# Nanobody design against a Pigmentiphaga methyltransferase domain

A glutamate on a beta strand stands out in an otherwise largely hydrophobic site on the methyltransferase type 12 domain-containing protein from Pigmentiphaga sp. All structures and effects described here are computed predictions, untested by experiment.

Target sequence: MLEPSAGTGNLLRAARLQASGLNFCAVEINPQLVQLLRQAELADRIECRDFLNLTPEDLGRFDRIVMNPPFANAADIRHIRHAASFLRPGGLLVAICAAGPRQHAQLRPLVMAAGGTWEPLPDDAFLAAGTHVRTVLLTWPA

Starting nanobody (VHH): DVQLQASGGGSVQAGGSLRLSCVASQNISGFDVVGWYRQVPGSQRERVALILLSIIYYAGSVEGRFTISRDNAKNSIYLQMNNLKPEDSAVYYCRAITTRVYWGQGTQVTVSS

Predicted structure:
């Protein structure tokens, strides 16, 4: 499993509770957040890199990719499109993105063409972050 | 293929509670998206609740009254429905998204006033 832009590791933490025997790979650009991820032992492999500068040749390919990328300046679009290239055959990418016009125009057609799903979430996003954010939960099969 | 079997529906008076269960024929990964939908005749199927890891969604009309949960060891998804209202009457369907979308057959919930 790959989590690009892992941040403080909230998704990794939940994933470890669901499956203790899987190999988790995390990518995080912020070295201080990488330190937190290492101290919490949330992933078996941690790369302190800009995910957009990595390739499948660098990291390998994955059966599952789960991501909640940064949203600013359409970074969610760039990260999600990039992550799709890291899937193994029969793999699945699951991601959160902003529910904006750019995501609808630039990301949704790619997801639907791959046979995925596009699930707009109404205002009160479920992330329990206390922030009111309009988001989409998408799935993208390999 | 994954087969989903929904159960736990029935008739209840307003203010009552029901617990829906959905059992999958194969392992559903905690990394798969699972949820509950409902449909009133003549309407489109509407999303009630979704869960993926720590990400949980509820429709505004059920928030605070319904709770989605999963037990991966039993390949089961649950919907606890409290303080039921007549407008909650519908056929309830479970859904799982792996590399494909799978739907259960549905279970009828009827809430009388």
């Amino acid at each position: 499993m790959l989590e690009p832009s892992a941040g403080t590791g909230n998704l990794l933490r939940a994933a470890r509770l669901q499956a203790s025997g899987l190999n988790f790979c995390a990518v995080e650009i912020n070295p201080q957040l990488v330190q937190l991820l290492r101290q919490a032992e949330l992933a078996d492999r941690i790369e302190c890199r800009d995910f957009l500068n990595l390739t499948p040749e660098d990291l390998g390919r994955f059966d599952r990719i789960v991501m909640n990328p940064p949203f600013a300046n359409a970074a969610d679009i760039r990260h999600i499109r990039h992550a799709a290239s890291f899937l193994r055959p029969g793999g699945l990418l699951v991601a959160i993105c902003a529910a904006g016009p750019r995501q609808h125009a630039q990301l949704r057609p790619l997801v639907m063409a791959a046979g995925g799903t596009w699930e707009p979430l109404p205002d009160d996003a479920f992330l329990a972050a206390g922030t009111h954010v309009r988001t989409v939960l998408l799935t993208w099969p390999a | 293929d994954v087969q989903l079997q929904a159960s736990g529906g029935g008739s209840v008076q307003a203010g009552g509670s029901l617990r829906l269960s959905c059992v999958a024929s194969q392992n559903i990964s905690g990394f798969d998206v699972v949820g509950w939908y409902r449909q009133v005749p003549g309407s489109q199927r509407e999303r009630v609740a979704l869960i993926l890891l720590s990400i949980i969604y509820y429709a505004g009309s059920v928030e605070g009254r319904f709770t989605i949960s999963r037990d991966n060891a039993k390949n089961s998804i649950y919907l606890q429905m409290n303080n039921l209202k007549p407008e909650d009457s519908a056929v309830y369907y479970c859904r799982a998204i792996t590399t494909r979308v799978y739907w259960g057959q549905g279970t009828q919930v009827t809430v009388s006033s």

Numbering is sequential along each chain, without an antibody scheme. The glutamate, target E119, forms salt bridges with binder R47 (framework) and R95 (CDR3) and a hydrogen bond with framework Y37. In CDR1, D32 pairs with target R64, while CDR2 covers nonpolar side chains. Each step makes binder substitutions in the baseline, the best design so far.

## 1. G30Q, D32Q, I56H, T99E

Together, G30Q, D32Q, I56H and T99E give a large predicted loss against the starting design. Neutral glutamine cannot keep the salt bridge from D32 to target R64, a plausible cost since the other positions only graze the target. The variant has no reliable placement to confirm this.

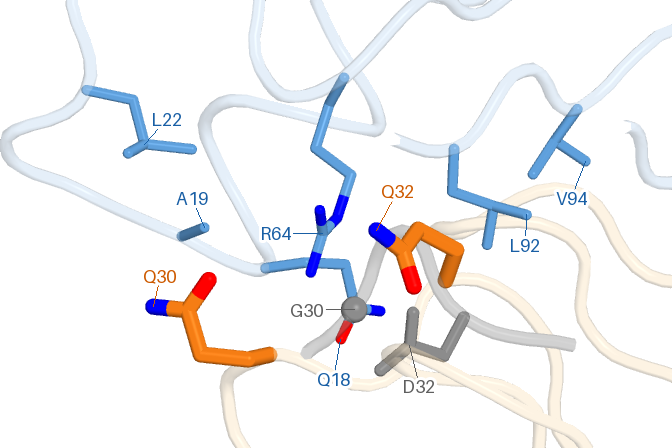
D32Q and G30Q near target Q18 and R64, with old side chains gray, new ones orange and target residues blue. Dashes in these pictures mark polar contacts in a single prediction; the text goes by what most predictions agree on, which may be fewer bonds.

## 2. L52I, I55L, Y57L, R95K

The set L52I, I55L, Y57L and R95K comes out far behind in the prediction. The original CDR2 residues rest against target V94, L11, I96, L121 and P122, and R95 pairs with target E119. The new contacts are uncertain, but preserving hydrophobicity and charge appears insufficient, so shape may matter too.

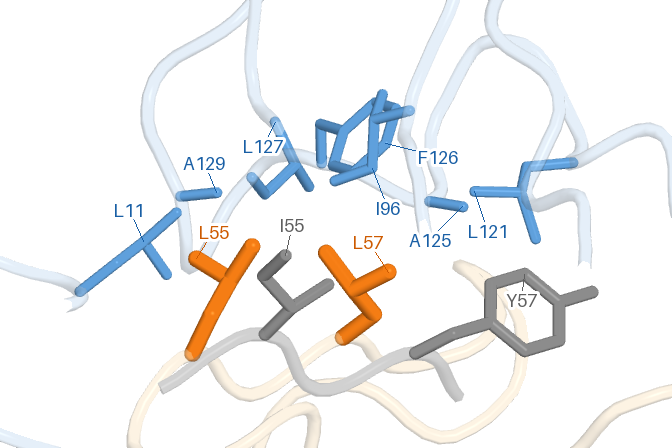
Y57L and I55L beside target L11, I96, L121 and F126.

## 3. S29Y, I56W, Y58H, T99A

Combining S29Y, I56W, Y58H and T99A is predicted to weaken binding. These are peripheral positions: S29 brushes target R64, I56 and Y58 skim target F126, and T99 lies by the target's G90 loop. With no dependable pose for the variant, the contacts do not explain the loss.

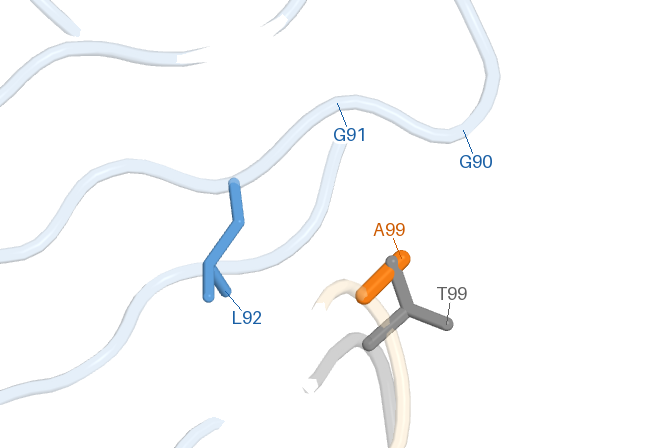
T99A beside target G90, G91 and L92.

## 4. L52M, L53R, S54E, R95M

With L52M, L53R, S54E and R95M, the modelled interaction gets much weaker, and the starting design remains the baseline. The binder's position is unresolved. Likely costs include bringing charges into CDR2 beside nonpolar target L11 and A14, and removing a positive partner of target E119.

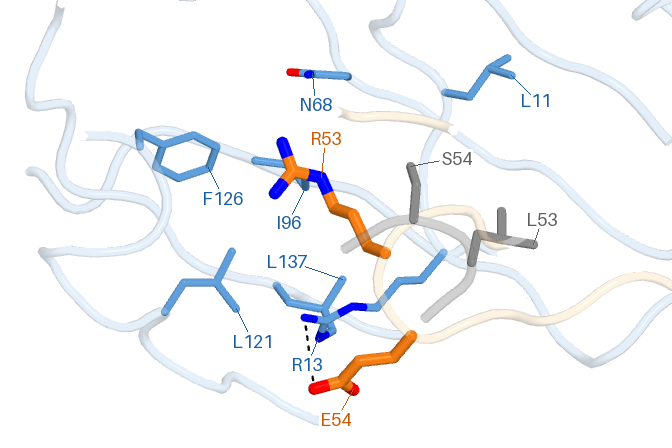
L53R and S54E with target L11, R13, I96 and F126.

## 5. G30P, L50S, L52W, Y57L

A large predicted gain follows from G30P, L50S, L52W and Y57L, which all enter the baseline. Where L52 met target V94, W52 spreads across target L11, V66, V94, I96 and L137, suggesting that the broad indole fills space leucine left empty.

In CDR1, P30 settles against target Q18. Binder S50 has no steady contact, L57 keeps target L121 but loses P122, and I55 loosens its packing. Tryptophan is the likeliest contributor, though it is not tested alone.

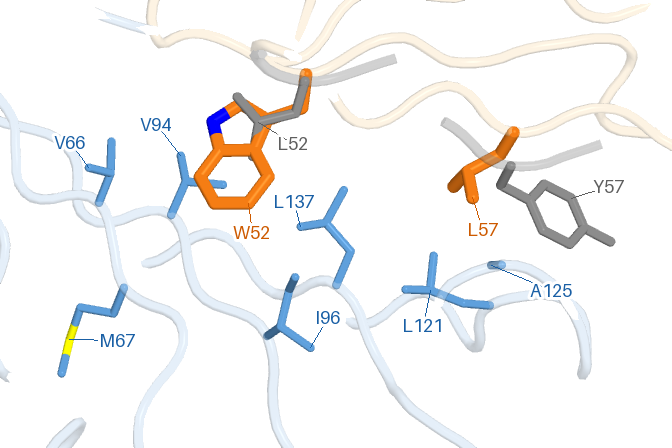
L52W and Y57L among target V66, V94, I96, L121 and L137.

## 6. S29K, L53F, S54R, L57I

Introducing S29K, L53F, S54R and L57I is expected to reduce affinity sharply. In CDR2, F53 adds packing with target L11 and A14, and I57 reaches target P122. However, the backbone hydrogen bond from position 53 to target Q18 disappears, and binder F31 loses target A15 and F24. These losses may outweigh the added packing, while K29 and R54 find no charged partner.

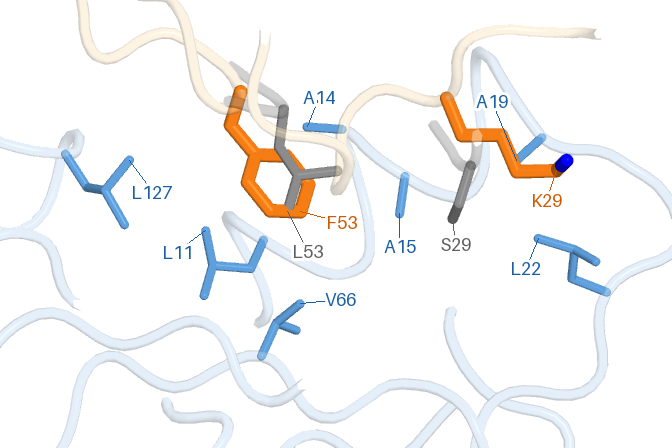
L53F and S29K near target L11, A14, A15 and A19.

## 7. W52N, L57F, R95E, T99L

The variant carrying W52N, L57F, R95E and T99L falls far behind in the prediction. It cannot be placed reliably, but chemistry suggests two problems. Small, polar asparagine cannot cover the hydrophobic patch under W52, and glutamate at binder position 95 would face the like charge of target E119.

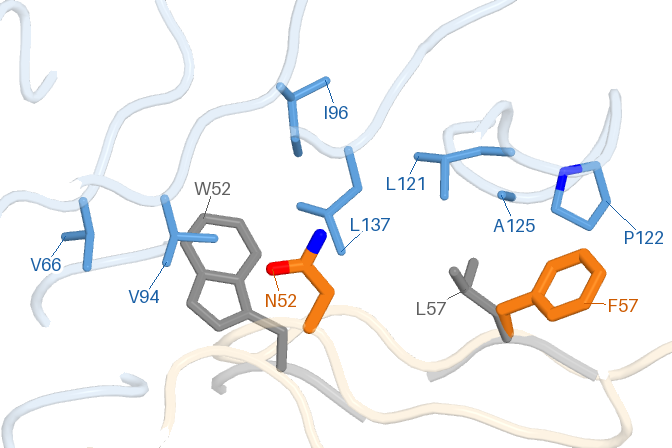
W52N and L57F, laid onto the earlier design's pose, near target V94, I96 and L121.

## 8. T98I, T99I, V101I

The CDR3 substitutions T98I, T99I and V101I are predicted to weaken binding greatly. In the baseline, T99 rests on target G90, while T98 and V101 only skim target L92 and T117. Isoleucine may be too bulky or nonpolar for this edge, but no trustworthy pose emerges and the cause remains open.

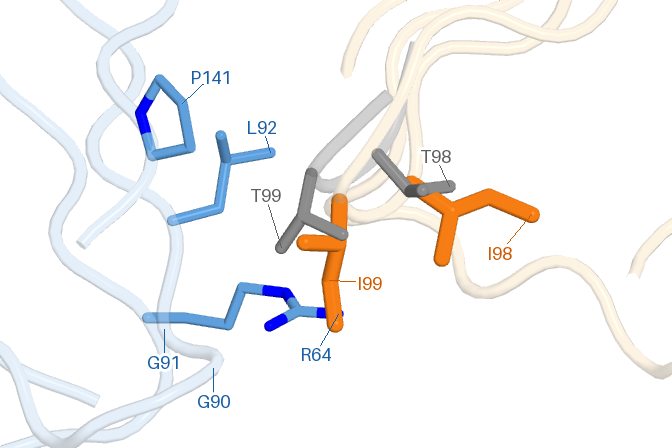
T99I and T98I beside target G90, L92 and P141.

## 9. S29G, L53Q, R95Y

S29G, L53Q and R95Y produce a large predicted loss. Glutamine puts a polar amide where leucine lay against target A15 and V66, and tyrosine cannot form the salt bridge to target E119. Either could contribute, although the variant's own contacts are undetermined.

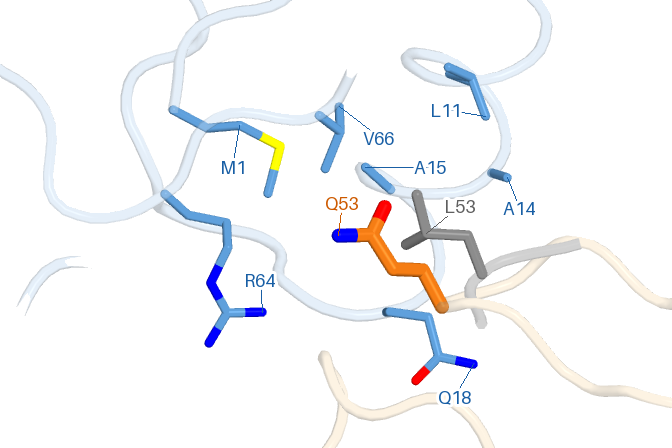
L53Q among target A14, A15, Q18 and V66.

## 10. V33T, L53Y, S54N, L57F

After V33T, L53Y, S54N and L57F, the modelled interaction is far weaker, so the step 5 design stays as the baseline. Binder V33 had covered target V94 and L137, and L53 target A15 and V66. Burying new hydroxyl groups there may be costly, an inference made without a reliable structure.

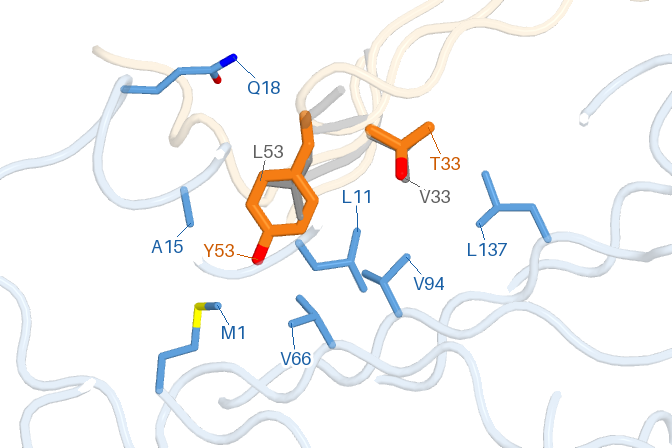
L53Y and V33T near target A15, V66, V94 and L137.

## 11. I28V, I55L, L57F, V101T

The combination I28V, I55L, L57F and V101T comes out ahead in the prediction and becomes the baseline. In CDR2, F57 extends leucine's contact with target L121 to P122, A125 and F126, a nonpolar loop surface suited to an aromatic ring. The other substituted residues make little or no contact, and binder L53 trades target V66 for A14.

F57 probably helps, which would imply that its companion substitutions drove the losses in steps 7 and 10.

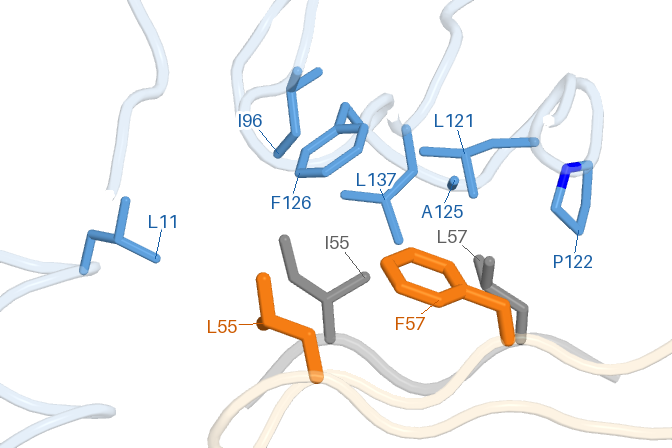
L57F and I55L beside target L11, L121, P122, A125 and F126.

## 12. S54L, L55V, F57L, I97A

Affinity is expected to drop steeply with S54L, L55V, F57L and I97A. Leucine at position 57 retreats to target L121 alone, and alanine in CDR3 gives up the packing of I97 on target T117 and T139. Binder L54 gains contact with target A14, apparently too little to offset the smaller side chains.

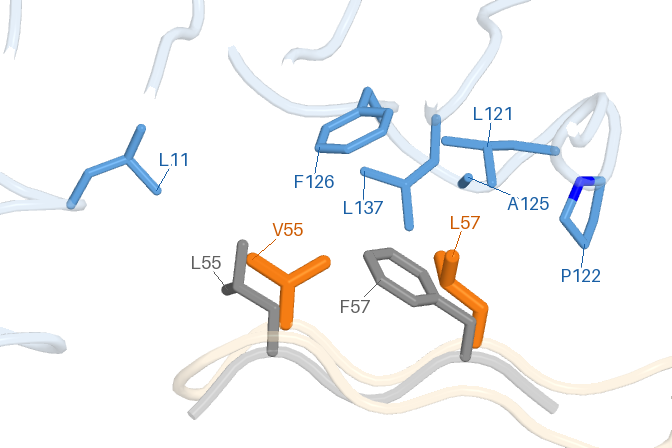
F57L and L55V near target L11, L121, P122 and F126.

## 13. F31Y, S54F, I97Y

The aromatic substitutions F31Y, S54F and I97Y bring a large predicted loss. In CDR1, Y31 gains a hydrogen bond to the backbone of target A15 but loses target A19 and F24. Binder F54 lies against target N10, L11 and A14, while Y97 keeps isoleucine's partners. Binder L53 and F57 each lose some packing, so the added bulk may displace existing contacts.

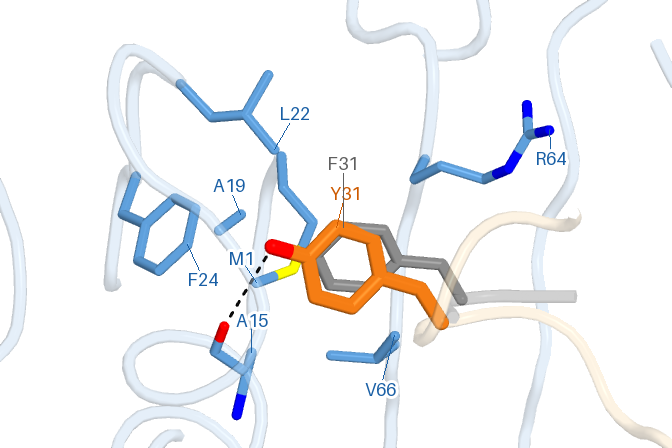
F31Y among target M1, A15, A19, L22 and F24.

## 14. D32F, F57E, T99Y

Binding is predicted to weaken greatly with D32F, F57E and T99Y. No credible pose is available. The substitutions remove the charge that pairs with target R64, put a carboxylate where F57 covered the hydrophobic loop, and add bulk beside target G90 and P141. Any of these could be responsible.

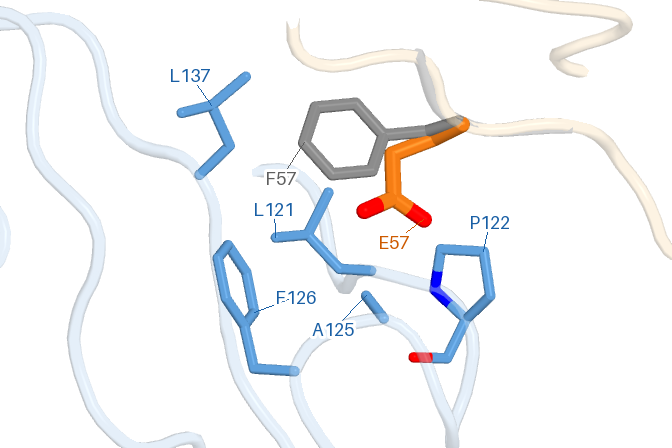
F57E, laid onto the earlier design's pose, beside target L121, P122, A125 and F126.

## 15. S29G, L55R, F57Y, Y58N

S29G, L55R, F57Y and Y58N leave the design behind the step 11 baseline in the prediction. Binder R55 gains packing on target L11, but Y57 holds only target L121 and P122, losing A125 and F126. The starting tyrosine had the same limited reach, which suggests that its hydroxyl suits this loop less well.

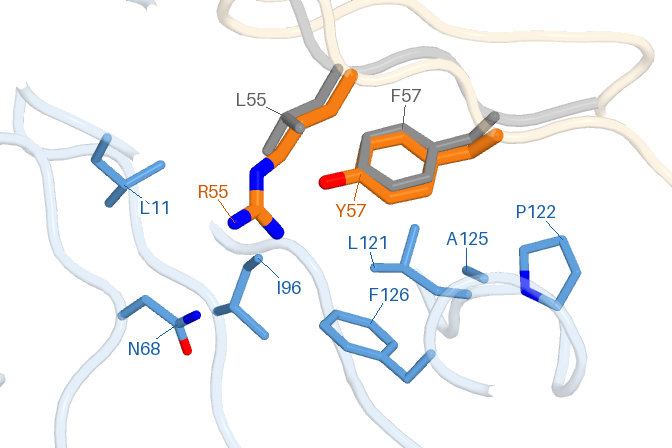
F57Y and L55R near target L11, L121, P122 and F126.

## 16. P30S, V33I, I56K

The substitutions P30S, V33I and I56K are expected to enhance affinity and are carried forward. In CDR1, I33 keeps valine's contact with target L137 and S30 gives up target Q18. Position 56 still has no steady partner.

Elsewhere, binder D32 gains packing on target R64 and L92, and S54 forms a hydrogen bond to the backbone of target A14, while F31 loses target M1, A15 and A19. The benefit may come from the loops resettling, since the new side chains' own contacts do not explain it.

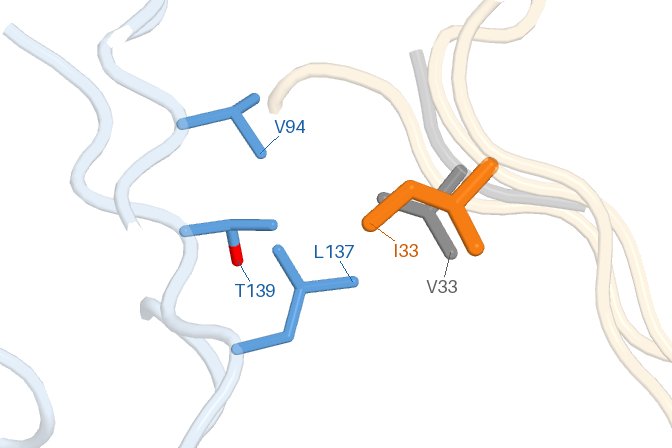
V33I beside target V94, L137 and T139.

## What the target wants

The step 16 design is the best overall, far ahead of the start in the prediction, and its modelled interface is confident. It carries I28V, G30S, V33I, L50S, L52W, I55L, I56K, Y57F and V101T.

Final sequence: DVQLQASGGGSVQAGGSLRLSCVASQNVSSFDIVGWYRQVPGSQRERVASIWLSLKFYAGSVEGRFTISRDNAKNSIYLQMNNLKPEDSAVYYCRAITTRTYWGQGTQVTVSS

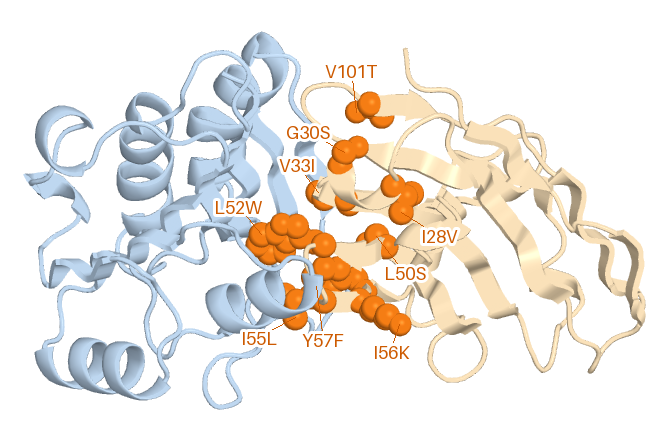
The final complex, with the target pale blue, the binder pale orange and side chains that differ from the start as orange spheres.

The predictions favor a hydrophobic CDR2 core: tryptophan at 52 over target V66, V94 and I96, phenylalanine at 57 along the target's L121 to F126 loop, and leucine at 53 against the target helix at A14 and A15, with a small serine at 54. Branched aliphatic residues at binder positions 33 and 97 cover target L137 and T139. Around this core, they favor keeping binder Y37, R47 and R95 on target E119, and binder D32 on target R64.

They disfavor replacing R95, D32 or L53, putting small or strongly polar residues at 52 or 57, and enlarging 54 or 99. Every step changes several positions, so these preferences are inferred from combinations.